# Fitting a nanobody to the helices of rubrerythrin

A tyrosine sits on a helix of bacterial rubrerythrin, its aromatic ring flanked by glutamates and a lysine. Our nanobody is modelled against this mixture of greasy and charged surface. All structures and binding outcomes here come from computation, not experiment.

The target sequence: MVIKYLNADELFKVAMNIEKQGIDFYQNAIDKSTDKKITEFLKFLVKEEERHYETFKKMDAEMQDIRFRPEGFDEEISQYLRSLVNSGVFENILPRSEWQNITIRDAVNIGIQVEKTSILFYSGILDITEEQSARPALEKIIQEEKHHLVTLSNFWKELK

The starting nanobody: EVQLQASGGGLVQAGGSLRLSCAASRSIDDLFYMGWYRQAPGKQRELVASIFSSGNTDYPDSVKGRFAISRDNAENTVYLQMNSLKPEDTAVYYCNTEDPSLEEFWGQGTQVTVSS

Computed backbone of the complex, before any changes:
Amino acid sequence: MVIKYLNADELFKVAMNIEKQGIDFYQNAIDKSTDKKITEFLKFLVKEEERHYETFKKMDAEMQDIRFRPEGFDEEISQYLRSLVNSGVFENILPRSEWQNITIRDAVNIGIQVEKTSILFYSGILDITEEQSARPALEKIIQEEKHHLVTLSNFWKELK
Amino acid sequence: EVQLQASGGGLVQAGGSLRLSCAASRSIDDLFYMGWYRQAPGKQRELVASIFSSGNTDYPDSVKGRFAISRDNAENTVYLQMNSLKPEDTAVYYCNTEDPSLEEFWGQGTQVTVSS
Repeated sequence: MVIKYLNADELFKVAMNIEKQGIDFYQNAIDKSTDKKITEFLKFLVKEEERHYETFKKMDAEMQDIRFRPEGFDEEISQYLRSLVNSGVFENILPRSEWQNITIRDAVNIGIQVEKTSILFYSGILDITEEQSARPALEKIIQEEKHHLVTLSNFWKELK
Repeated sequence: EVQLQASGGGLVQAGGSLRLSCAASRSIDDLFYMGWYRQAPGKQRELVASIFSSGNTDYPDSVKGRFAISRDNAENTVYLQMNSLKPEDTAVYYCNTEDPSLEEFWGQGTQVTVSS
């Protein structure tokens, strides 16, 4: 059935959920890591993603206040963003019940997919965001996610 | 669904301390986020402390070093210790969390008044 709730009221709530799912996943992976370097990076990731979560929570609160909602914003939510949500990319990274059955190498690879998903979705939000004060924060978050992707990719190549 | 009850506000002299409590109606072990916010008359509600299930905390510069958030999972309660209080800290203080579906829950506010 057609997704019925990607609108202005839910846009940043989806971003918050992406951050929360990533944080939960990375916390689980910390417990499984035997590599100090990877563990310290995962802890750094959690802290950065928590900061991203708070930034999106603030953006969501501003969007919920009709006084700050840009005119025509609901009409500008791109077909791309709706298609991305409807594809299930955010919802099917890995069920929690299976988190105990993966290796640290598999966890790093799933983290790479989490970061790719974040970059795709947040770049789509940036493309439709005209409010000047929100753009620098969103740009910074996207750059941080790209850095995370690079670092995770390097770890994945080093793990066998 | 989560019900939150904030308490511990009151009148205090500048330089004094207060501890706010936010009691939850369910176990807080699996709550991802708990936050304390404040709102002075005519101003926007602002975050003053947050704690994540990771144990990580965050504070704006205006209260960093003076306020401390903590949680007591056995009591299902989150605390805000406020030290070195200033008249600028006068506001209604609210606690906030989200359930696993990201629906937000807010406690009723508790008034903090700091006299000069």

Numbering is sequential along each chain, with no antibody scheme applied. The tyrosine is the target's Y53, near E50, E54 and K57, while M16, N17, K20 and I23 form another helical stretch of the site.

At the start, the nanobody's CDR1 loop lays F32 and Y33 against Y53 and its surroundings, CDR2 faces E50 and E54, and CDR3 reaches from M16 to K57. Each trial mutates the parent sequence, meaning the best nanobody so far, and is compared with it.

## Trial 1: S54D, E98R, L102F

Together, S54D, E98R and L102F bring a large predicted loss. In the parent, S54 hydrogen-bonds to the target's E50, E98 engages the target's Y53 and K57, and L102 rests on its M16, N17 and K20. The variant has no reliable pose. Aspartate near E50 and arginine near K57 both suggest charge repulsion, but no single mutation can be blamed.

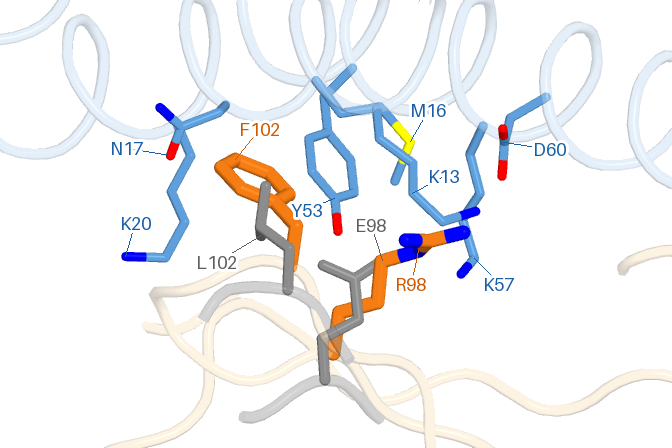
L102F and E98R laid onto the parent's pose near the target's M16, K20, Y53 and K57, with old side chains gray, new ones orange and target residues blue. Throughout, dashed lines are the polar contacts of just the one model drawn; the text follows the consensus of the predictions, so the two can differ.

## Trial 2: T57P

T57P, in CDR2, is predicted to be harmful. Neither threonine nor proline makes lasting contact with the target, so contacts do not explain the result. Proline restricts the backbone and may disturb the neighboring residues that do reach the target.

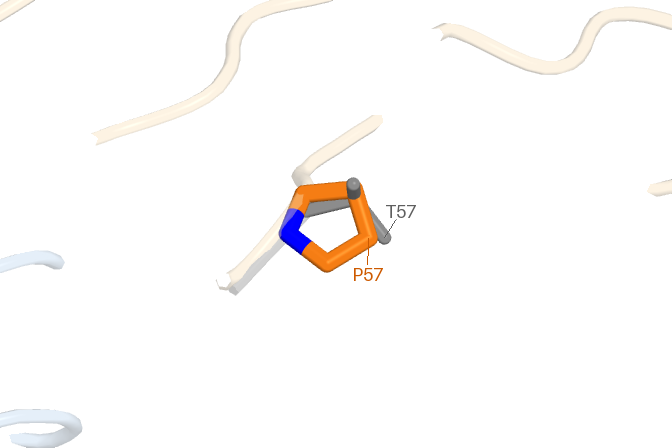
T57P, with no target residue close enough to draw.

## Trial 3: F32Q, Y33N, F52K

With F32Q, Y33N and F52K, the nanobody is far less likely to bind, by the model. All three original rings touch the target's Y53, and between them they also cover K20, I23, E50, E54 and K57. Their polar replacements leave no dependable pose, plausibly because so much flat packing surface disappears at once.

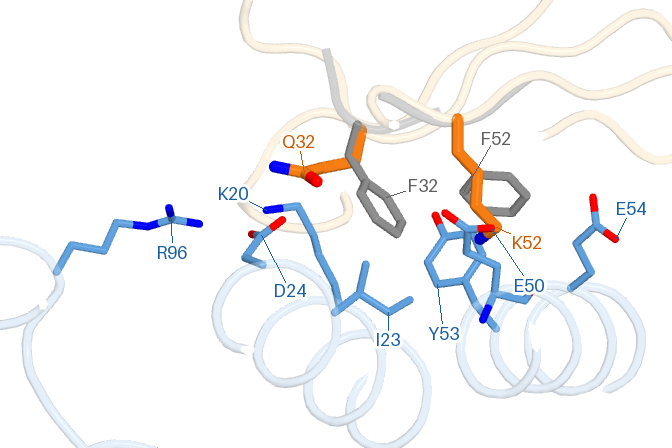
F32Q and F52K laid onto the parent's pose near the target's K20, I23, E50, Y53 and E54.

## Trial 4: S50N, T57E, N96W

The combination of S50N, T57E and N96W ranks lower. N50 keeps serine's hydrogen bond to the target's E54, E57 makes no stable contact, and W96 leans on the target's K57, which asparagine only grazed. The nanobody's Y33 gains a hydrogen bond to E54, but F52 loses the target's Y53 and L102 loses N17. The new contacts may come at the expense of the existing fit.

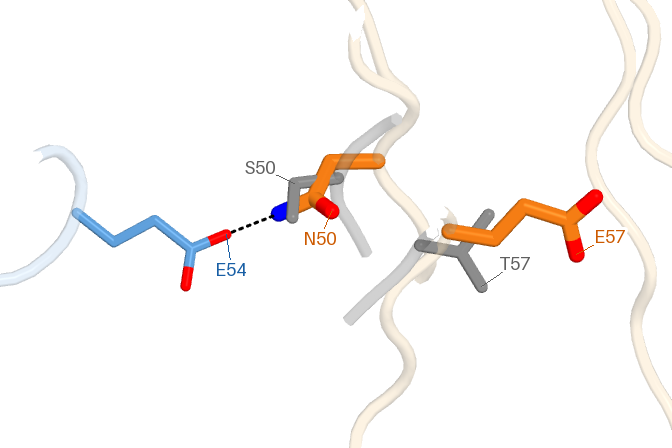
S50N and T57E with the target's E54.

## Trial 5: N56D

N56D is predicted to bind much more weakly. The CDR2 asparagine lies against the target's E50 and hydrogen-bonds to it, whereas the aspartate variant finds no convincing pose. The two side chains are almost the same shape, so the likely cause is chemical: a hydrogen-bond donor becomes a negative charge beside a glutamate.

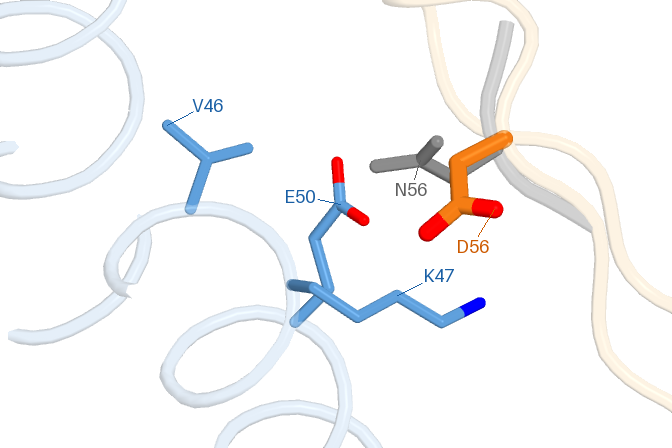
N56D laid onto the parent's pose near the target's V46, K47 and E50.

## Trial 6: F32K

F32K ranks far lower. Phenylalanine nestles among the target's K20, I23 and Y53, and with lysine the model cannot place the nanobody confidently. A long, charged side chain probably suits this greasy patch poorly, especially next to K20's own positive charge.

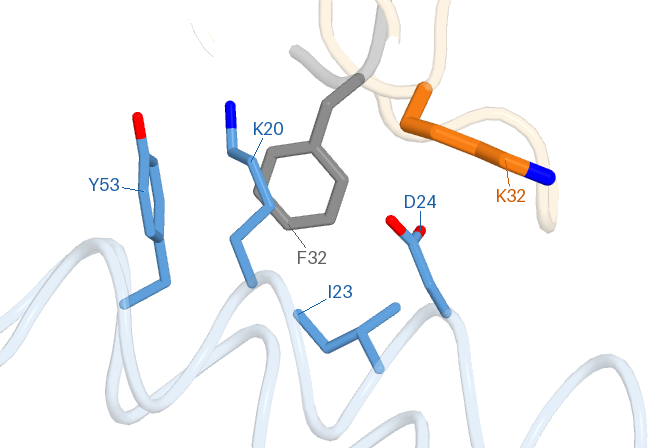
F32K beside the target's K20, I23 and Y53.

## Trial 7: F32Q

On its own, F32Q is predicted to be very harmful. The same ring is removed from the target's K20, I23 and Y53, and again no reliable pose emerges. Glutamine is neutral, so repulsion cannot explain both results. A long polar side chain in place of the ring seems to be the shared problem.

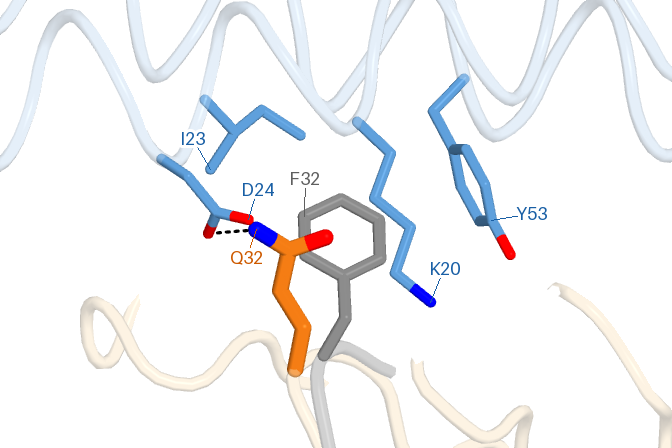
F32Q beside the target's K20, I23 and Y53.

## Trial 8: L102N

L102N is predicted to be harmless, with no clear gain either. Leucine covers the target's M16, N17 and K20, while asparagine touches only K20 and hydrogen-bonds to it. The nanobody's E98 moves its salt bridge from K57 to K20, and D99 adds a backbone hydrogen bond to K20. These polar contacts appear to offset the lost packing. The parent keeps its leucine.

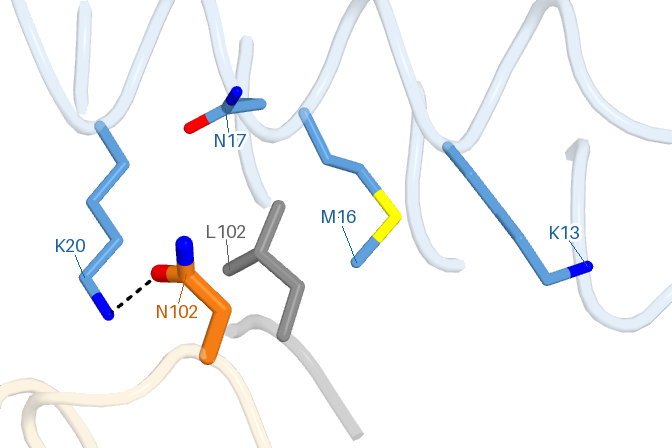
L102N near the target's M16, N17 and K20.

## Trial 9: E98Y

A large predicted loss follows E98Y. The CDR3 glutamate hydrogen-bonds to the target's Y53 and forms a salt bridge with K57, while the tyrosine variant has no trustworthy pose. Tyrosine can hydrogen-bond, but it offers no negative charge to a nearby lysine and may be too bulky.

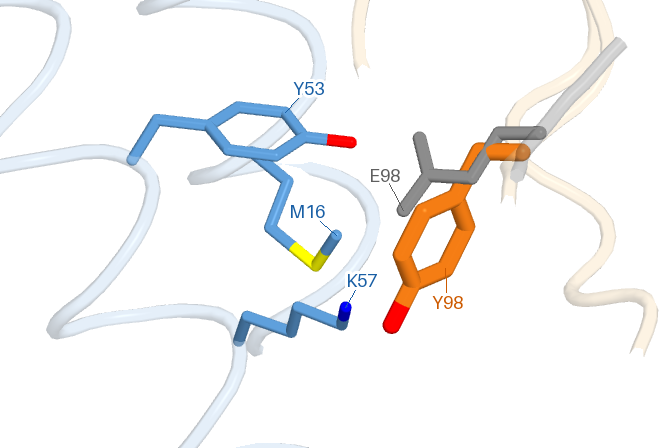
E98Y near the target's M16, Y53 and K57.

## Trial 10: F52Y

F52Y makes the nanobody much less likely to bind, by the model. The CDR2 phenylalanine sits against the target's E50, Y53 and E54, and one added hydroxyl is enough to lose a reliable pose. The ring may fit too snugly to accommodate an extra polar group.

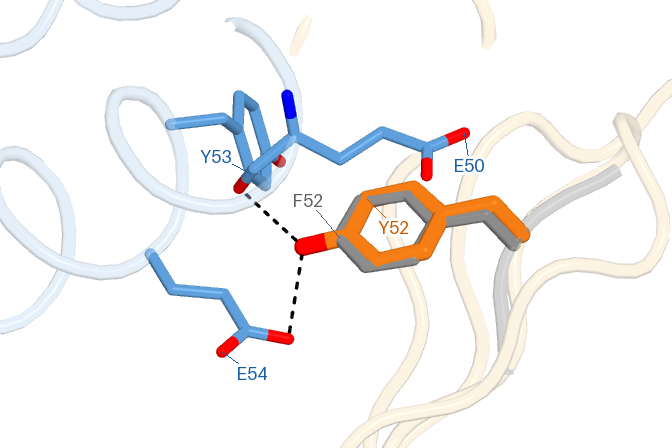
F52Y among the target's E50, Y53 and E54.

## Trial 11: F32R, T57F, E98S

The variant carrying F32R, T57F and E98S ranks far lower and cannot be placed with confidence. It gives up the ring against the target's K20, I23 and Y53 and the acid paired with K57, while the nanobody's T57 has no stable contact to lose. The result fits the single mutations at 32 and 98, though it cannot separate the three changes.

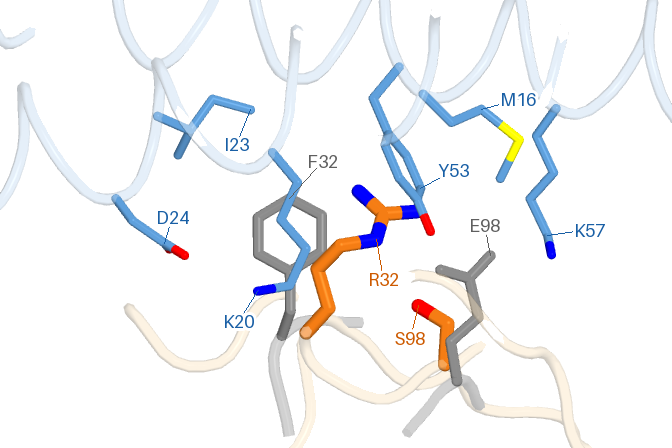
F32R and E98S laid onto the parent's pose near the target's K20, I23, Y53 and K57.

## Trial 12: D99T

D99T is a predicted gain. Neither side chain at this CDR3 position holds a contact with the target, so the effect looks indirect. The nanobody's E98 now packs against the target's Y53 and P100 makes a backbone hydrogen bond to K20, although Y33 loses its contact with Y53. Threonine may help the loop settle differently. D99T joins the parent sequence.

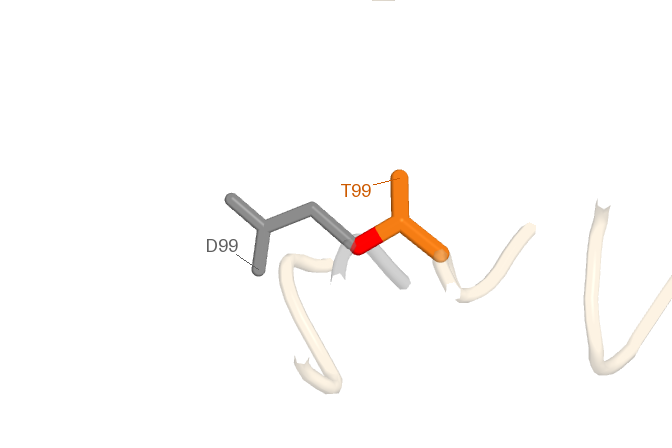
D99T, with no target residue near enough to show.

## Trial 13: F32S, D58N, E98D

Combining F32S, D58N and E98D is predicted to be helpful. S32 merely brushes the target's K20, giving up the ring's packing. N58 replaces a negative charge near the target's E54 with a hydrogen bond to it. D98 keeps the hydrogen bond to Y53 and the salt bridge to K57, without glutamate's packing on Y53. Elsewhere, the nanobody's Y33 regains Y53 and P100 loses its bond to K20.

Relieving repulsion at E54 is an appealing explanation, but this trial cannot assign credit. Serine may be tolerated at 32 because it is small, or because the other mutations compensate. All three enter the parent sequence.

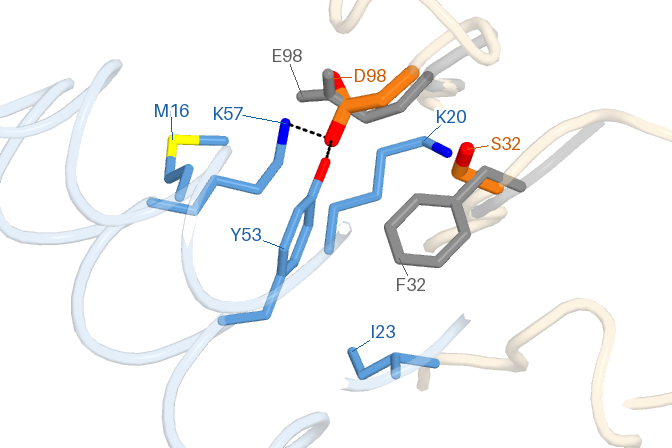
E98D and F32S near the target's K20, I23, Y53 and K57.

## Trial 14: N56T

N56T is predicted to bind far more weakly. Threonine still touches and hydrogen-bonds to the target's E50, but lacks the contact with K47 that asparagine makes in this parent. That seems too little to explain so large a drop. Given N56D as well, the position appears to need both asparagine's reach and its neutral amide.

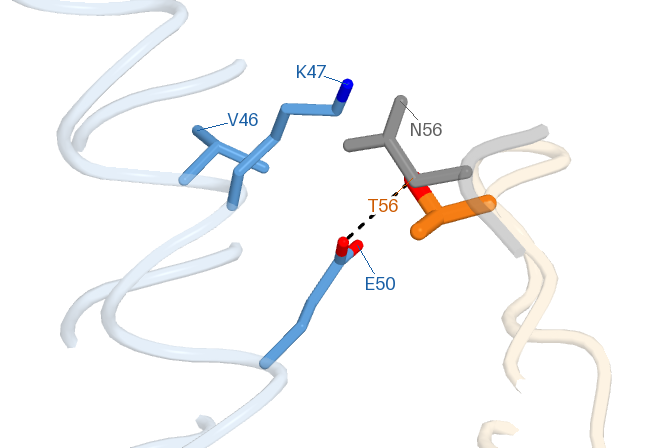
N56T beside the target's V46, K47 and E50.

## Trial 15: S50R, F52S, N96G

S50R, F52S and N96G together are predicted to be very harmful. In the parent, S50 hydrogen-bonds to the target's E54, F52 covers E50, Y53 and E54, and N96 hydrogen-bonds to K57. No dependable pose remains. Arginine could in principle pair with E54, but it may not fit, and the ring and amide vanish at the same time.

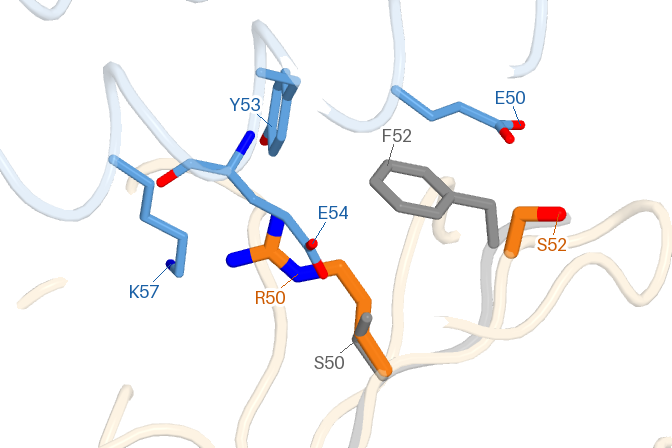
F52S and S50R laid onto the parent's pose near the target's E50, Y53, E54 and K57.

## Trial 16: F52Y, P100Q, L102F

With F52Y, P100Q and L102F comes a large predicted loss, and the pose is unresolved. In the parent, F52 meets the target's E50, Y53 and E54, P100 skims K20, and L102 lies on M16, N17 and Y53. F52Y alone was very damaging in an earlier parent, so this says little about the two CDR3 mutations.

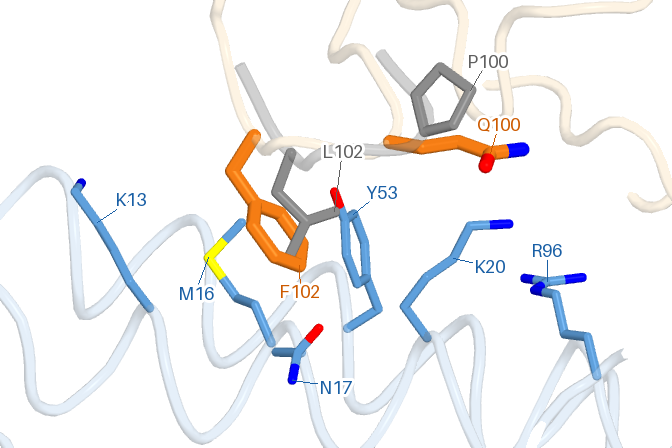
L102F and P100Q near the target's M16, N17, K20 and Y53.

## Trial 17: S32F

S32F is predicted to bind more tightly. Where serine hardly reaches the target's K20, the restored ring packs against K20, I23 and Y53, and the nanobody's Y33 gains a hydrogen bond to E54. This suggests that trial 13 gained in spite of F32S. Phenylalanine returns to the parent sequence.

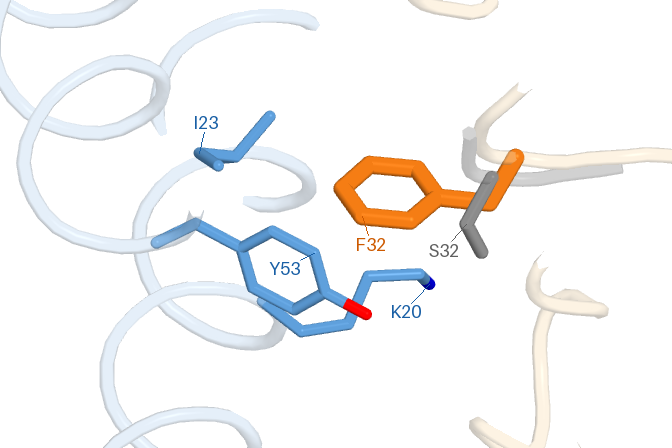
S32F among the target's K20, I23 and Y53.

## Trial 18: D98E

D98E ranks lower. Both acids hydrogen-bond to the target's Y53 and pair with K57. Glutamate adds packing against Y53, but the nanobody's L102 loses its contact with M16. The shorter aspartate may let CDR3 sit better as a whole, and it stays.

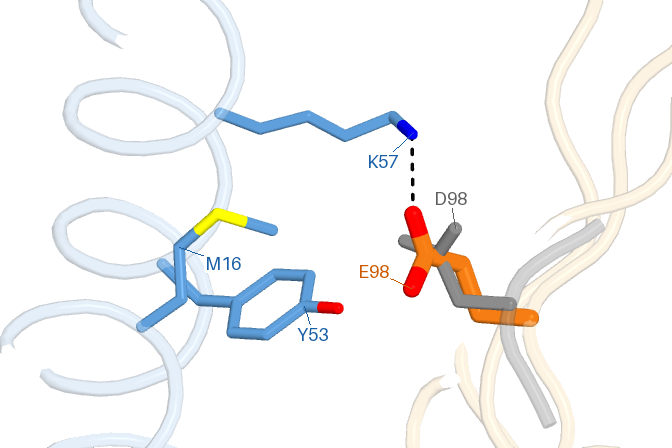
D98E near the target's M16, Y53 and K57.

## What this target wants from a binder

The best design is the one from trial 17, which differs from the start by D58N, E98D and D99T. It ranks far higher than the starting nanobody, and its modelled interface is confident.

The final sequence: EVQLQASGGGLVQAGGSLRLSCAASRSIDDLFYMGWYRQAPGKQRELVASIFSSGNTNYPDSVKGRFAISRDNAENTVYLQMNSLKPEDTAVYYCNTDTPSLEEFWGQGTQVTVSS

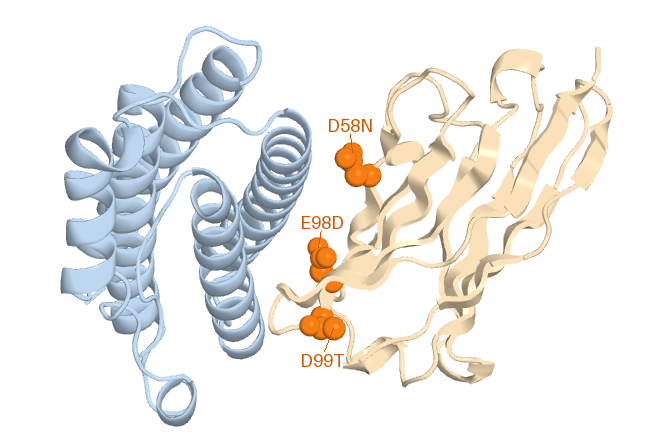
The final complex, with the target pale blue, the nanobody pale orange and side chains that differ from the start shown as orange spheres.

The predictions favor two phenylalanines around the target's Y53: the nanobody's F32, which also covers K20 and I23, and F52, which lies against E50 and E54. L102 extends this packing to M16 and N17, although asparagine does about as well in the starting background.

Facing the target's glutamates, the predictions favor neutral hydrogen-bond donors. The nanobody's S54 and N56 meet E50, while Y33, S50 and N58 meet E54. N56 tolerates neither replacement tried, and the benefit of N58 is plausible but never tested alone.

At the target's K57, the model prefers negative charge, supplied by the nanobody's D98 and E104 and joined by a hydrogen bond from N96. Aspartate outranks glutamate at 98, and threonine outranks aspartate at 99, apparently through the shape of the loop.

In the binder, the predictions argue against acids facing E50, long polar side chains at 32, tyrosine at 52 or 98, and proline at 57.